The binder covers a mostly helical surface on carbonyl reductase [NADPH] 1-like from Enteropneusta, where alanines, valines and an isoleucine lie among glutamates. It is a 94-residue minibinder whose first helix makes most of the contacts. The structures and effects described here are a structural model's predictions, plausible but untested by experiment.

Target sequence: MASRIAVVTGSNKGIGFAIVRALCKEFDGYVYLTARDEERGKKAVEDLEKEGLHPKFHQLDITNQKSIDNLQKYLKDKYGGLDVLVNNAAIAYKKKDAASFAEQAEVTIACNFTGTLDVCKALLPLIKPHGRVVNLASFVGKRSLDGMRDDLSSKFKSPSLTEAELVSLLEEFVVAAKAGTHTEIGYPNTAYGMSKVGVMALTGVQARDLKNDPREDILIMACCPGHVDTDMSSHQGTKTPDEGAETPAYLALLPPNSNGFQGEMFQDKKLYQWR

Starting binder: MSRAELVAELSALVPELSALRLQELELEEKGRKRKARRAAAGEGSDDEEDTGLTEPDAERLAKLKAEQAAVRERIAKLVAEMERVDDEEERRRR

Modelled complex:
């Protein structure tokens, strides 16, 4: 089968759902809606089918390696890989949640950063030439980086940062949060923000690692969808989910050999300087 | 130990643990790369315990893990003490 394939993680609701909608209208190929909860994912597909769109479904829990491996094998066996990966799946604790900061740090980093990294490790090798990878970050990540001790922020911004160094830094934050000393050693008091710092830095690491990759014209990019009205934002955002999907969809649909995008972050379809 | 002393010691131990963890990650990656090169050259092993590390590197990995365990244990003890101190201070304020 010669069909092009797009996969959007965490796309049964919110911005991810809106990204699937946008891609179904413009992407020449099959668009996979994914969700960790199969019933919610299939319901989301049905909702889009009522709009005359035809996404496909595959289960994916980015925190479960067997779930990731199942998707990897499926894509490899059925299509020989994929063309577009949108890493949208993420969680955010709300103000009303009773969980300690230590728990929030551990769970949020494990999902938003580690889960995204694990999906990338499985799927980046399967990205076809001219492929596009879009990592959903946030302006909250930039704000968190700006609030960090200068020597730590320099490490995340470093053009020579390795994946191992990045993993170790995020693990240090979690250990420090569990000890109650994360602010004393220079980290900001935000689990979600730190997870997005991780995703932003990961984008840079992966883009640099692609320099030695023989596959032509693969772009790895980050974006901020803006402050979007979703369950995750407790409906405090000023943008609709469809407005929030505009930048991710734009990046996912970049024509072959687009310049100025590799390893960069975008908001409102424009370069967003964070490092 | 005072609260300030506990914070100071924890603030030193957490980066120490992170540095040891980084060395572990780098060494594990070194082993995976060596194993992959051997497999690509037709010299691969199906042994699930084959880390790809030389014996000196495997000994270093084991030492790194042991050092991390000791630091984690010390951190856990200091965290428990911090909680006790914080609980005592809260009771005095009430």
């Amino acid at each position: 089968m010669a069909s092009r394939i797009a996969v959007v993680t965490g796309s049964n609701k919110g911005i991810g759902f809106a990204i699937v909608r946008a891609l179904c209208k413009e992407f020449d190929g099959y668009v996979y809606l994914t969700a960790r909860d199969e019933e919610r994912g299939k319901k989301a597909v049905e909702d889009l089918e009522k709009e005359g769109l035809h996404p496909k479904f595959h289960q994916l829990d980015i925190t479960n390696q067997k779930s990731i491996d199942n998707l990897q094998k499926y894509l490899k066996d059925k299509y020989g890989g994929l063309d577009v990966l949108v890493n949208n799946a993420a969680i955010a604790y709300k103000k009303k949640d009773a969980a300690s900061f230590a728990e929030q740090a551990e769970v949020t980093i494990a999902c938003n950063f580690t889960g995204t990294l694990d999906v990338c490790k499985a799927l980046l090798p399967l990205i076809k030439p001219h492929g596009r990878v879009v990592n959903l970050a946030s302006f909250v990540g930039k704000r968190s980086l700006d609030g960090m001790r200068d020597d730590l922020s320099s490490k995340f911004k470093s053009p020579s940062l390795t994946e191992a160094e990045l993993v170790s830094l995020l693990e240090e934050f979690v250990v420090a949060a569990k000890a109650g000393t994360h602010t004393e050693i220079g980290y900001p008091n935000t689990a979600y923000g730190m997870s997005k710092v991780g995703v932003m830095a990961l984008t840079g690491v992966q883009a640099r690692d692609l320099k030695n990759d023989p596959r032509e014209d693969i772009l790895i990019m980050a974006c901020c969808p803006g402050h979007v009205d979703t369950d995750m934002s407790s409906h405090q955002g000023t943008k609709t989910p469809d407005e929030g999907a505009e930048t991710p969809a734009y990046l996912a649909l970049l024509p072959p050999n687009s310049n100025g995008f590799q390893g960069e972050m975008f908001q409102d379809k424009k370069l967003y300087q964070w490092r | 130990m005072s609260r300030a002393e506990l914070v100071a010691e924890l603030s030193a131990l957490v980066p120490e643990l992170s540095a040891l963890r980084l060395q572990e990650l780098e060494l594990e990656e070194k082993g995976r790369k060596r194993k992959a090169r051997r497999a690509a050259a037709g010299e691969g092993s199906d042994d699930e315990e084959d880390t790809g590390l030389t014996e000196p590197d495997a000994e270093r990995l084991a030492k790194l893990k042991a050092e991390q365990a000791a630091v984690r244990e010390r951190i856990a003890k200091l965290v428990a003490e911090m909680e006790r101190v914080d609980d005592e201070e809260e009771r005095r304020r009430r």

Each design is made from the best so far, called the parent, and compared with it.

## Design 1

In the binder's first helix, Leu22 rests against target Ala164, Glu165 and Ser168, while binder Glu26 lies near the similarly charged Glu165. Will the target be bound less tightly after L22A and E26Q?

Yes, far less tightly, the model predicts, and no reliable bound arrangement emerges. Losing leucine's bulk probably outweighs any relief of charge repulsion, though the two effects are not separated.

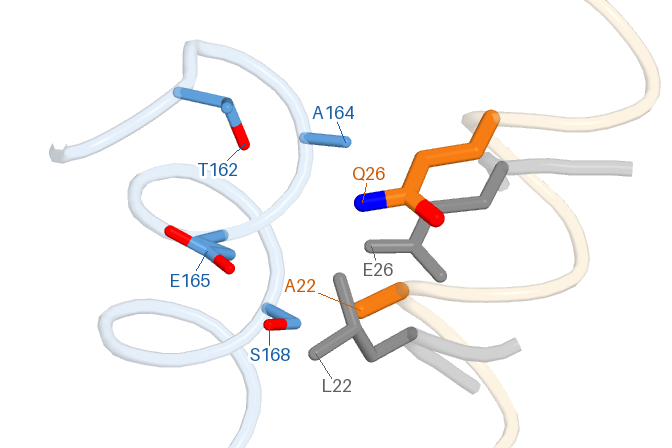
L22A and E26Q, old side chains gray and new ones orange, with target Thr162, Ala164, Glu165 and Ser168 in blue. Throughout, dashed lines are the polar contacts of just the one model drawn; the text follows the consensus of the predictions, so the two can differ.

## Design 2

Binder Ser18 hydrogen-bonds to target Ser168 through both side chain and backbone, and touches target Glu172. How would you characterise the effect of S18A?

It is neutral: predicted binding is essentially unaltered, and the parent stays. Ala18 keeps the backbone bond and the Glu172 contact, while binder Leu10 gains contact with target Ala179. The hydroxyl seems dispensable, perhaps because water can replace it.

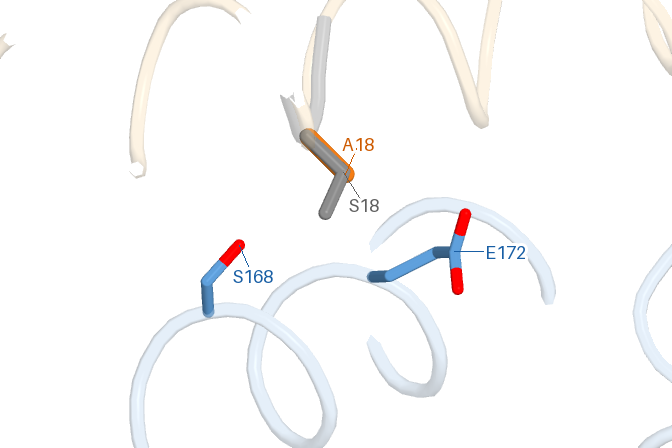
S18A beside target Ser168 and Glu172.

## Design 3

Binder Ser11 grazes target Thr181, Glu184 and Ile185, and binder Leu25 lies against target Ala164 and Val167. Is the variant with S11H and L25T a stronger binder?

No, it is predicted to be much weaker, and its placement is uncertain. Histidine may crowd its neighbours, or the shorter, polar threonine may cover the nonpolar patch poorly.

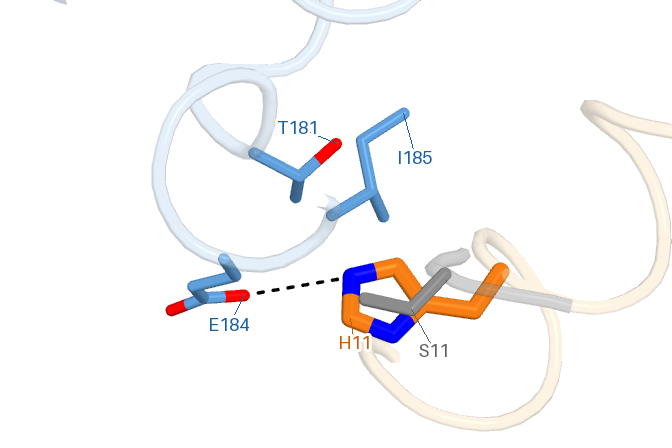
S11H beside target Thr181, Glu184 and Ile185.

## Design 4

Binder Leu10 touches target Thr181, and binder Arg21 forms a salt bridge with target Glu171. Do L10V and R21K help or hurt?

They hurt predicted binding badly. Both new residues touch the same partners, but Lys21 makes no salt bridge. Elsewhere on the binder, Arg72 now pairs with Glu171, Val14 reaches target Glu172, and Leu22 loses target Ser168. The replacement bridge may be a poor substitute for the original.

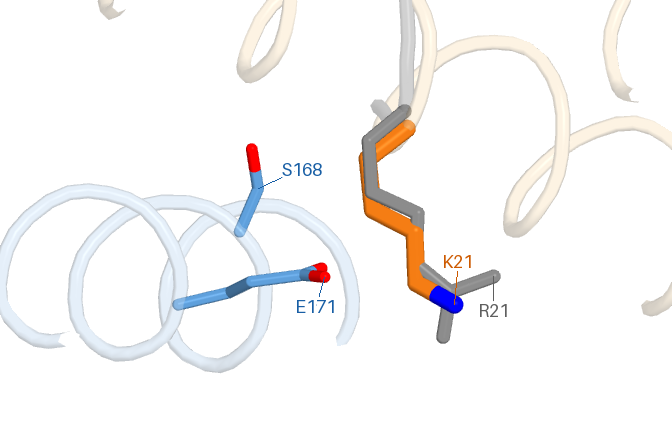
R21K beside target Ser168 and Glu171.

## Design 5

Binder Val14 nestles against target Val175, Ala176 and Ile185, while binder Leu22 covers target Ala164, Glu165 and Ser168. What do V14M and L22R do to binding?

They severely impair it in the model, leaving no trustworthy contacts to inspect. Long, flexible side chains may fit these sites less well than compact hydrophobic ones.

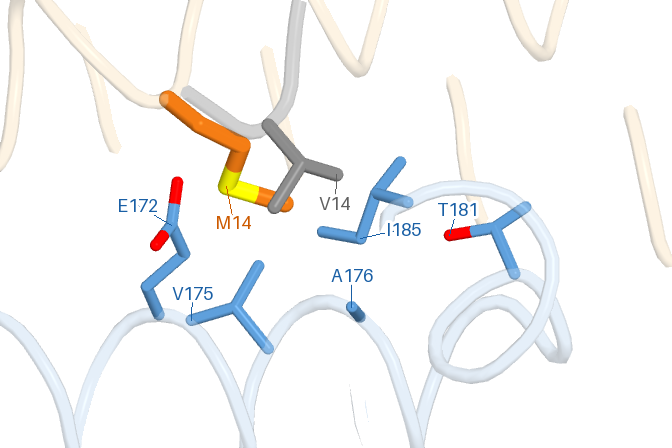
V14M among target Glu172, Val175, Ala176, Thr181 and Ile185.

## Design 6

Binder Arg21 pairs with target Glu171, and Val79, in the binder's second helix, touches target Ala179. Is binding gained or reduced with R21Y and V79A?

Predicted binding is sharply reduced, and the binder cannot be placed with confidence. Tyrosine lacks the charge for a salt bridge and alanine offers less nonpolar surface, so either could contribute.

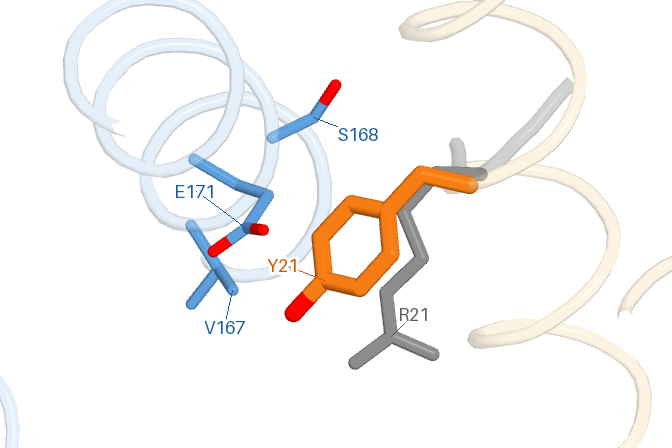
R21Y beside target Val167, Ser168 and Glu171.

## Design 7

Lys63, in the binder's second helix, makes no lasting contact with the target. Will the target be bound less tightly after K63E?

No, it is expected to be held about equally tightly, so the parent stays. Glu63 also lacks a consistent partner, which probably explains why reversing the charge matters little.

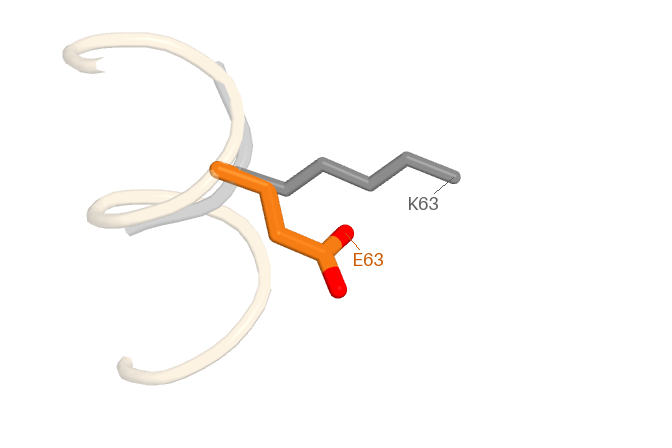
K63E, with no target residue close enough to draw.

## Design 8

Binder Leu17 leans on target Val175, which binder Arg72 only brushes, and binder Leu22 meets target Ala164, Glu165 and Ser168. How would you characterise the effect of L17K, L22R and R72Q?

It is strongly unfavourable: modelled binding suffers. Lys17 and Gln72 scarcely reach Val175, and Arg22 retains only Glu165. Binder Ser18 loses some hydrogen bonding to Ser168, although binder Leu10 gains target Ala179. Trading leucines for charged residues probably erodes hydrophobic packing.

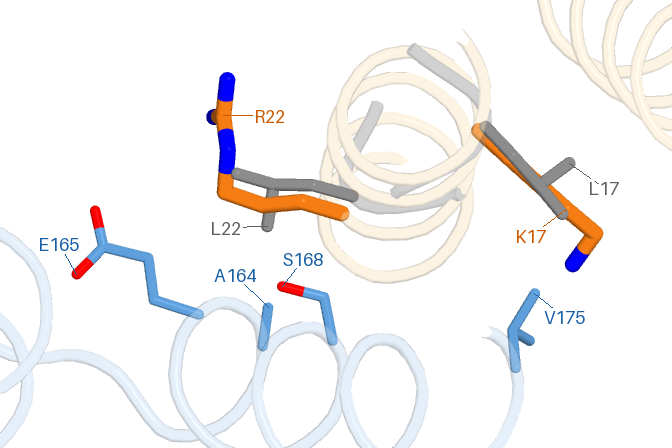
L22R and L17K with target Ala164, Glu165, Ser168 and Val175.

## Design 9

Binder Pro15 skims target Glu172, and binder Leu22 sits against target Ala164, Glu165 and Ser168. Is the variant with P15R and L22S a stronger binder?

No, it is computed to be far weaker, with no dependable bound structure. Small, polar serine probably cannot replace leucine's packing, though Arg15 may share responsibility.

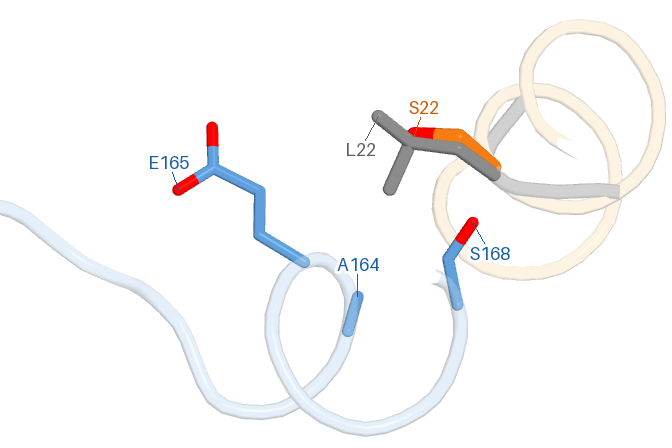
L22S, overlaid on the parent's pose, with target Ala164, Glu165 and Ser168.

## Design 10

Binder Val7 touches target Glu184, and binder Leu25 meets target Ala164 and Val167 at the opposite end of the interface. Do V7W and L25M help or hurt?

They hurt greatly in the prediction, and the binder's position becomes unclear. Both replacements are hydrophobic, suggesting a problem of size or shape at one or both sites.

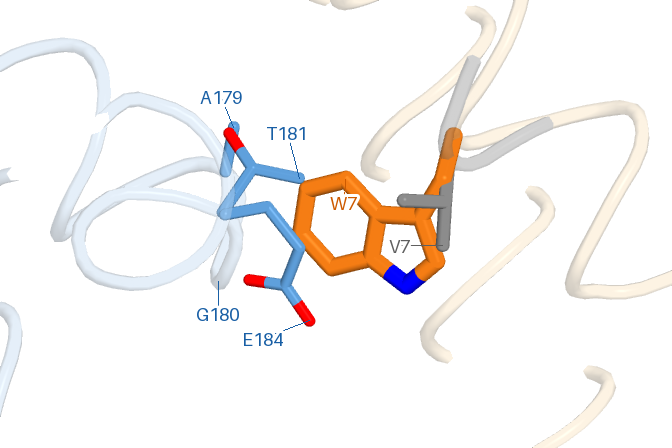
V7W, overlaid on the parent's pose, with target Ala179, Gly180, Thr181 and Glu184.

## Design 11

Binder Ser11 lightly contacts target Thr181, Glu184 and Ile185, binder Ser18 hydrogen-bonds to target Ser168, and binder Lys63 has no regular partner. What do S11V, S18A and K63E do to binding?

They enhance predicted binding, and this design becomes the parent. Val11 settles against Ile185, Ala18 keeps its backbone bond, and Glu63 remains uninvolved. Binder Leu10 also reaches target Ala179. Since S18A and K63E are each neutral alone, valine's hydrophobic contact is the likeliest cause.

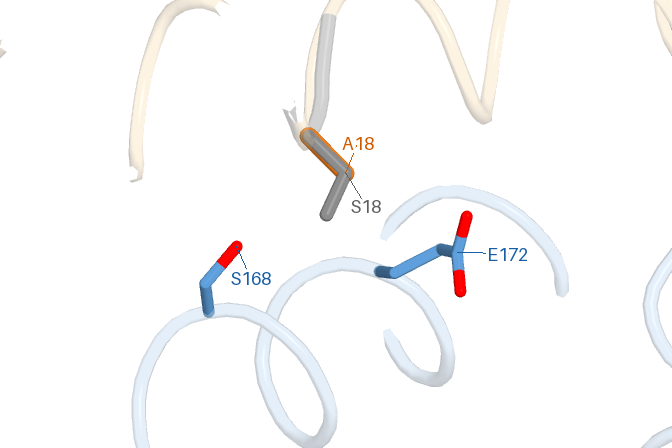
S18A with target Ser168 and Glu172.

## Design 12

Binder Leu10 touches target Ala179 and Thr181, binder Arg21 bridges to target Glu171, and binder Leu25 covers target Ala164 and Val167. Is binding gained or reduced with L10I, R21E and L25V?

It is greatly reduced in the model, which finds no convincing complex. Glu21 would probably repel Glu171, and replacing the leucines may loosen the fit.

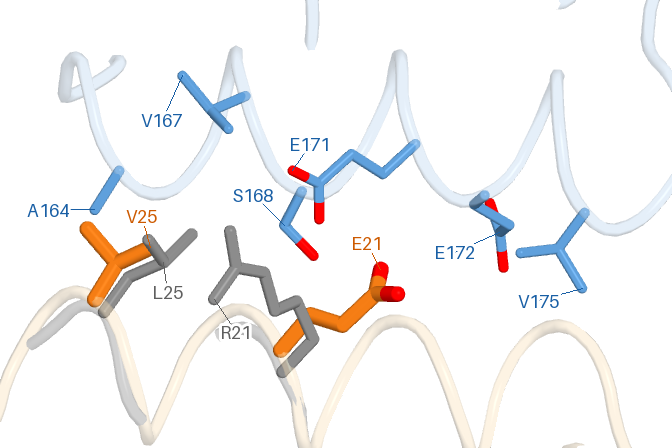
L25V and R21E, overlaid on the parent's pose, with target Ala164, Val167, Ser168, Glu171, Glu172 and Val175.

## Design 13

Binder Val11 rests on target Ile185, binder Glu26 lies near target Glu165, and binder Met82 grazes target Ala179. Will the target be bound less tightly after V11R, E26W and M82T?

Yes, much less tightly, according to the prediction, and the new contacts are uncertain. Long, charged arginine may suit Ile185 poorly, but the other substitutions could also matter.

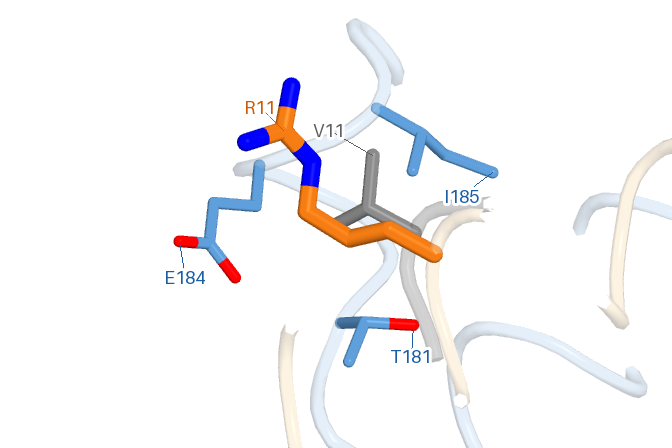
V11R beside target Thr181, Glu184 and Ile185.

## Design 14

Binder Val14 occupies the nonpolar patch formed by target Val175, Ala176 and Ile185. How would you characterise the effect of V14I?

It is favourable: predicted binding improves, and the substitution is carried forward. Ile14 keeps the same partners, and binder Val11 now also meets target Glu184. Isoleucine's extra carbon probably fills the space better while preserving valine's branching near the backbone.

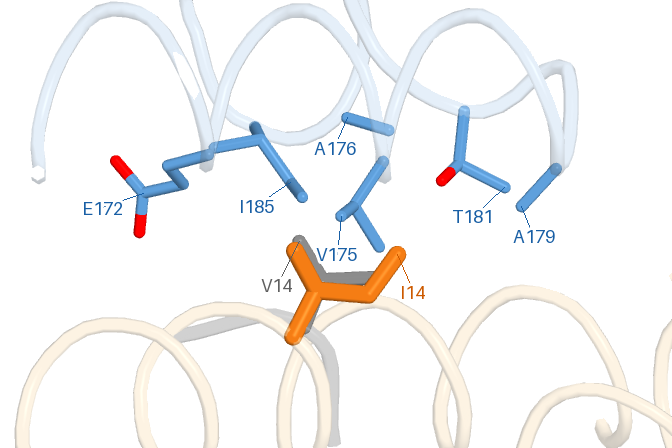
V14I among target Glu172, Val175, Ala176, Ala179, Thr181 and Ile185.

## Design 15

In the binder's second helix, Met82 brushes target Ala179 and Thr181, while binder Asp86 has no persistent target contact. Is the variant with M82K and D86E a stronger binder?

Yes, it is predicted to be stronger, and both substitutions are kept. Lys82 hydrogen-bonds to the backbone of Ala179, while Glu86 still has no stable partner. Lysine's amino group suits a backbone carbonyl and may explain the gain, though neither substitution is tested alone.

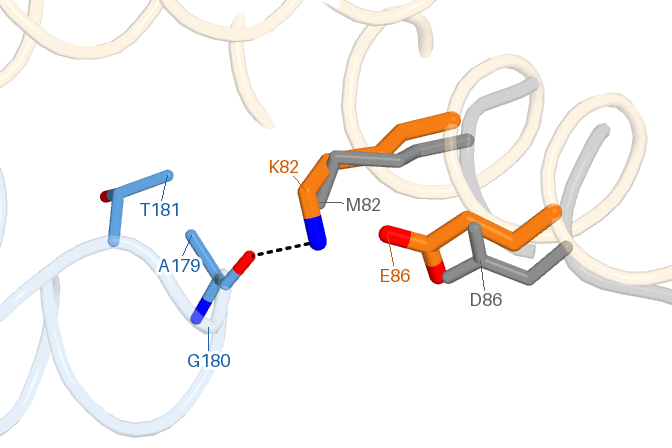
M82K and D86E with target Ala179, Gly180 and Thr181.

## What the target wants

Design 15 is the best overall, with far better predicted binding than the start and a confidently modelled interface. It carries S11V, V14I, S18A, K63E, M82K and D86E.

Final binder: MSRAELVAELVALIPELAALRLQELELEEKGRKRKARRAAAGEGSDDEEDTGLTEPDAERLAELKAEQAAVRERIAKLVAEKERVEDEEERRRR

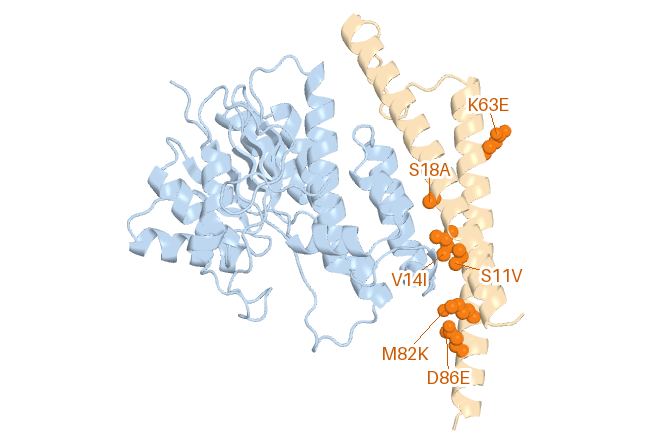
The final complex, target pale blue and binder pale orange, with side chains that differ from the start as orange spheres.

The predictions favour a hydrophobic stripe along the binder's first helix: Val7, Leu10, Val11, Ile14, Leu17, Leu22 and Leu25. Compact, branched side chains at binder positions 11 and 14 suit the patch around target Ile185. The favoured polar contacts join binder Arg21 to target Glu171 and, probably, binder Lys82 to the backbone of target Ala179, which binder Val79 also touches. Binder position 18 accepts serine or alanine, and position 63 either charge.

The predictions argue against small or charged replacements for the interface leucines, losing arginine at binder position 21, and long or bulky residues at positions 7, 11 and 14. These warnings all come from combined substitutions, so the cost of each alone remains uncertain.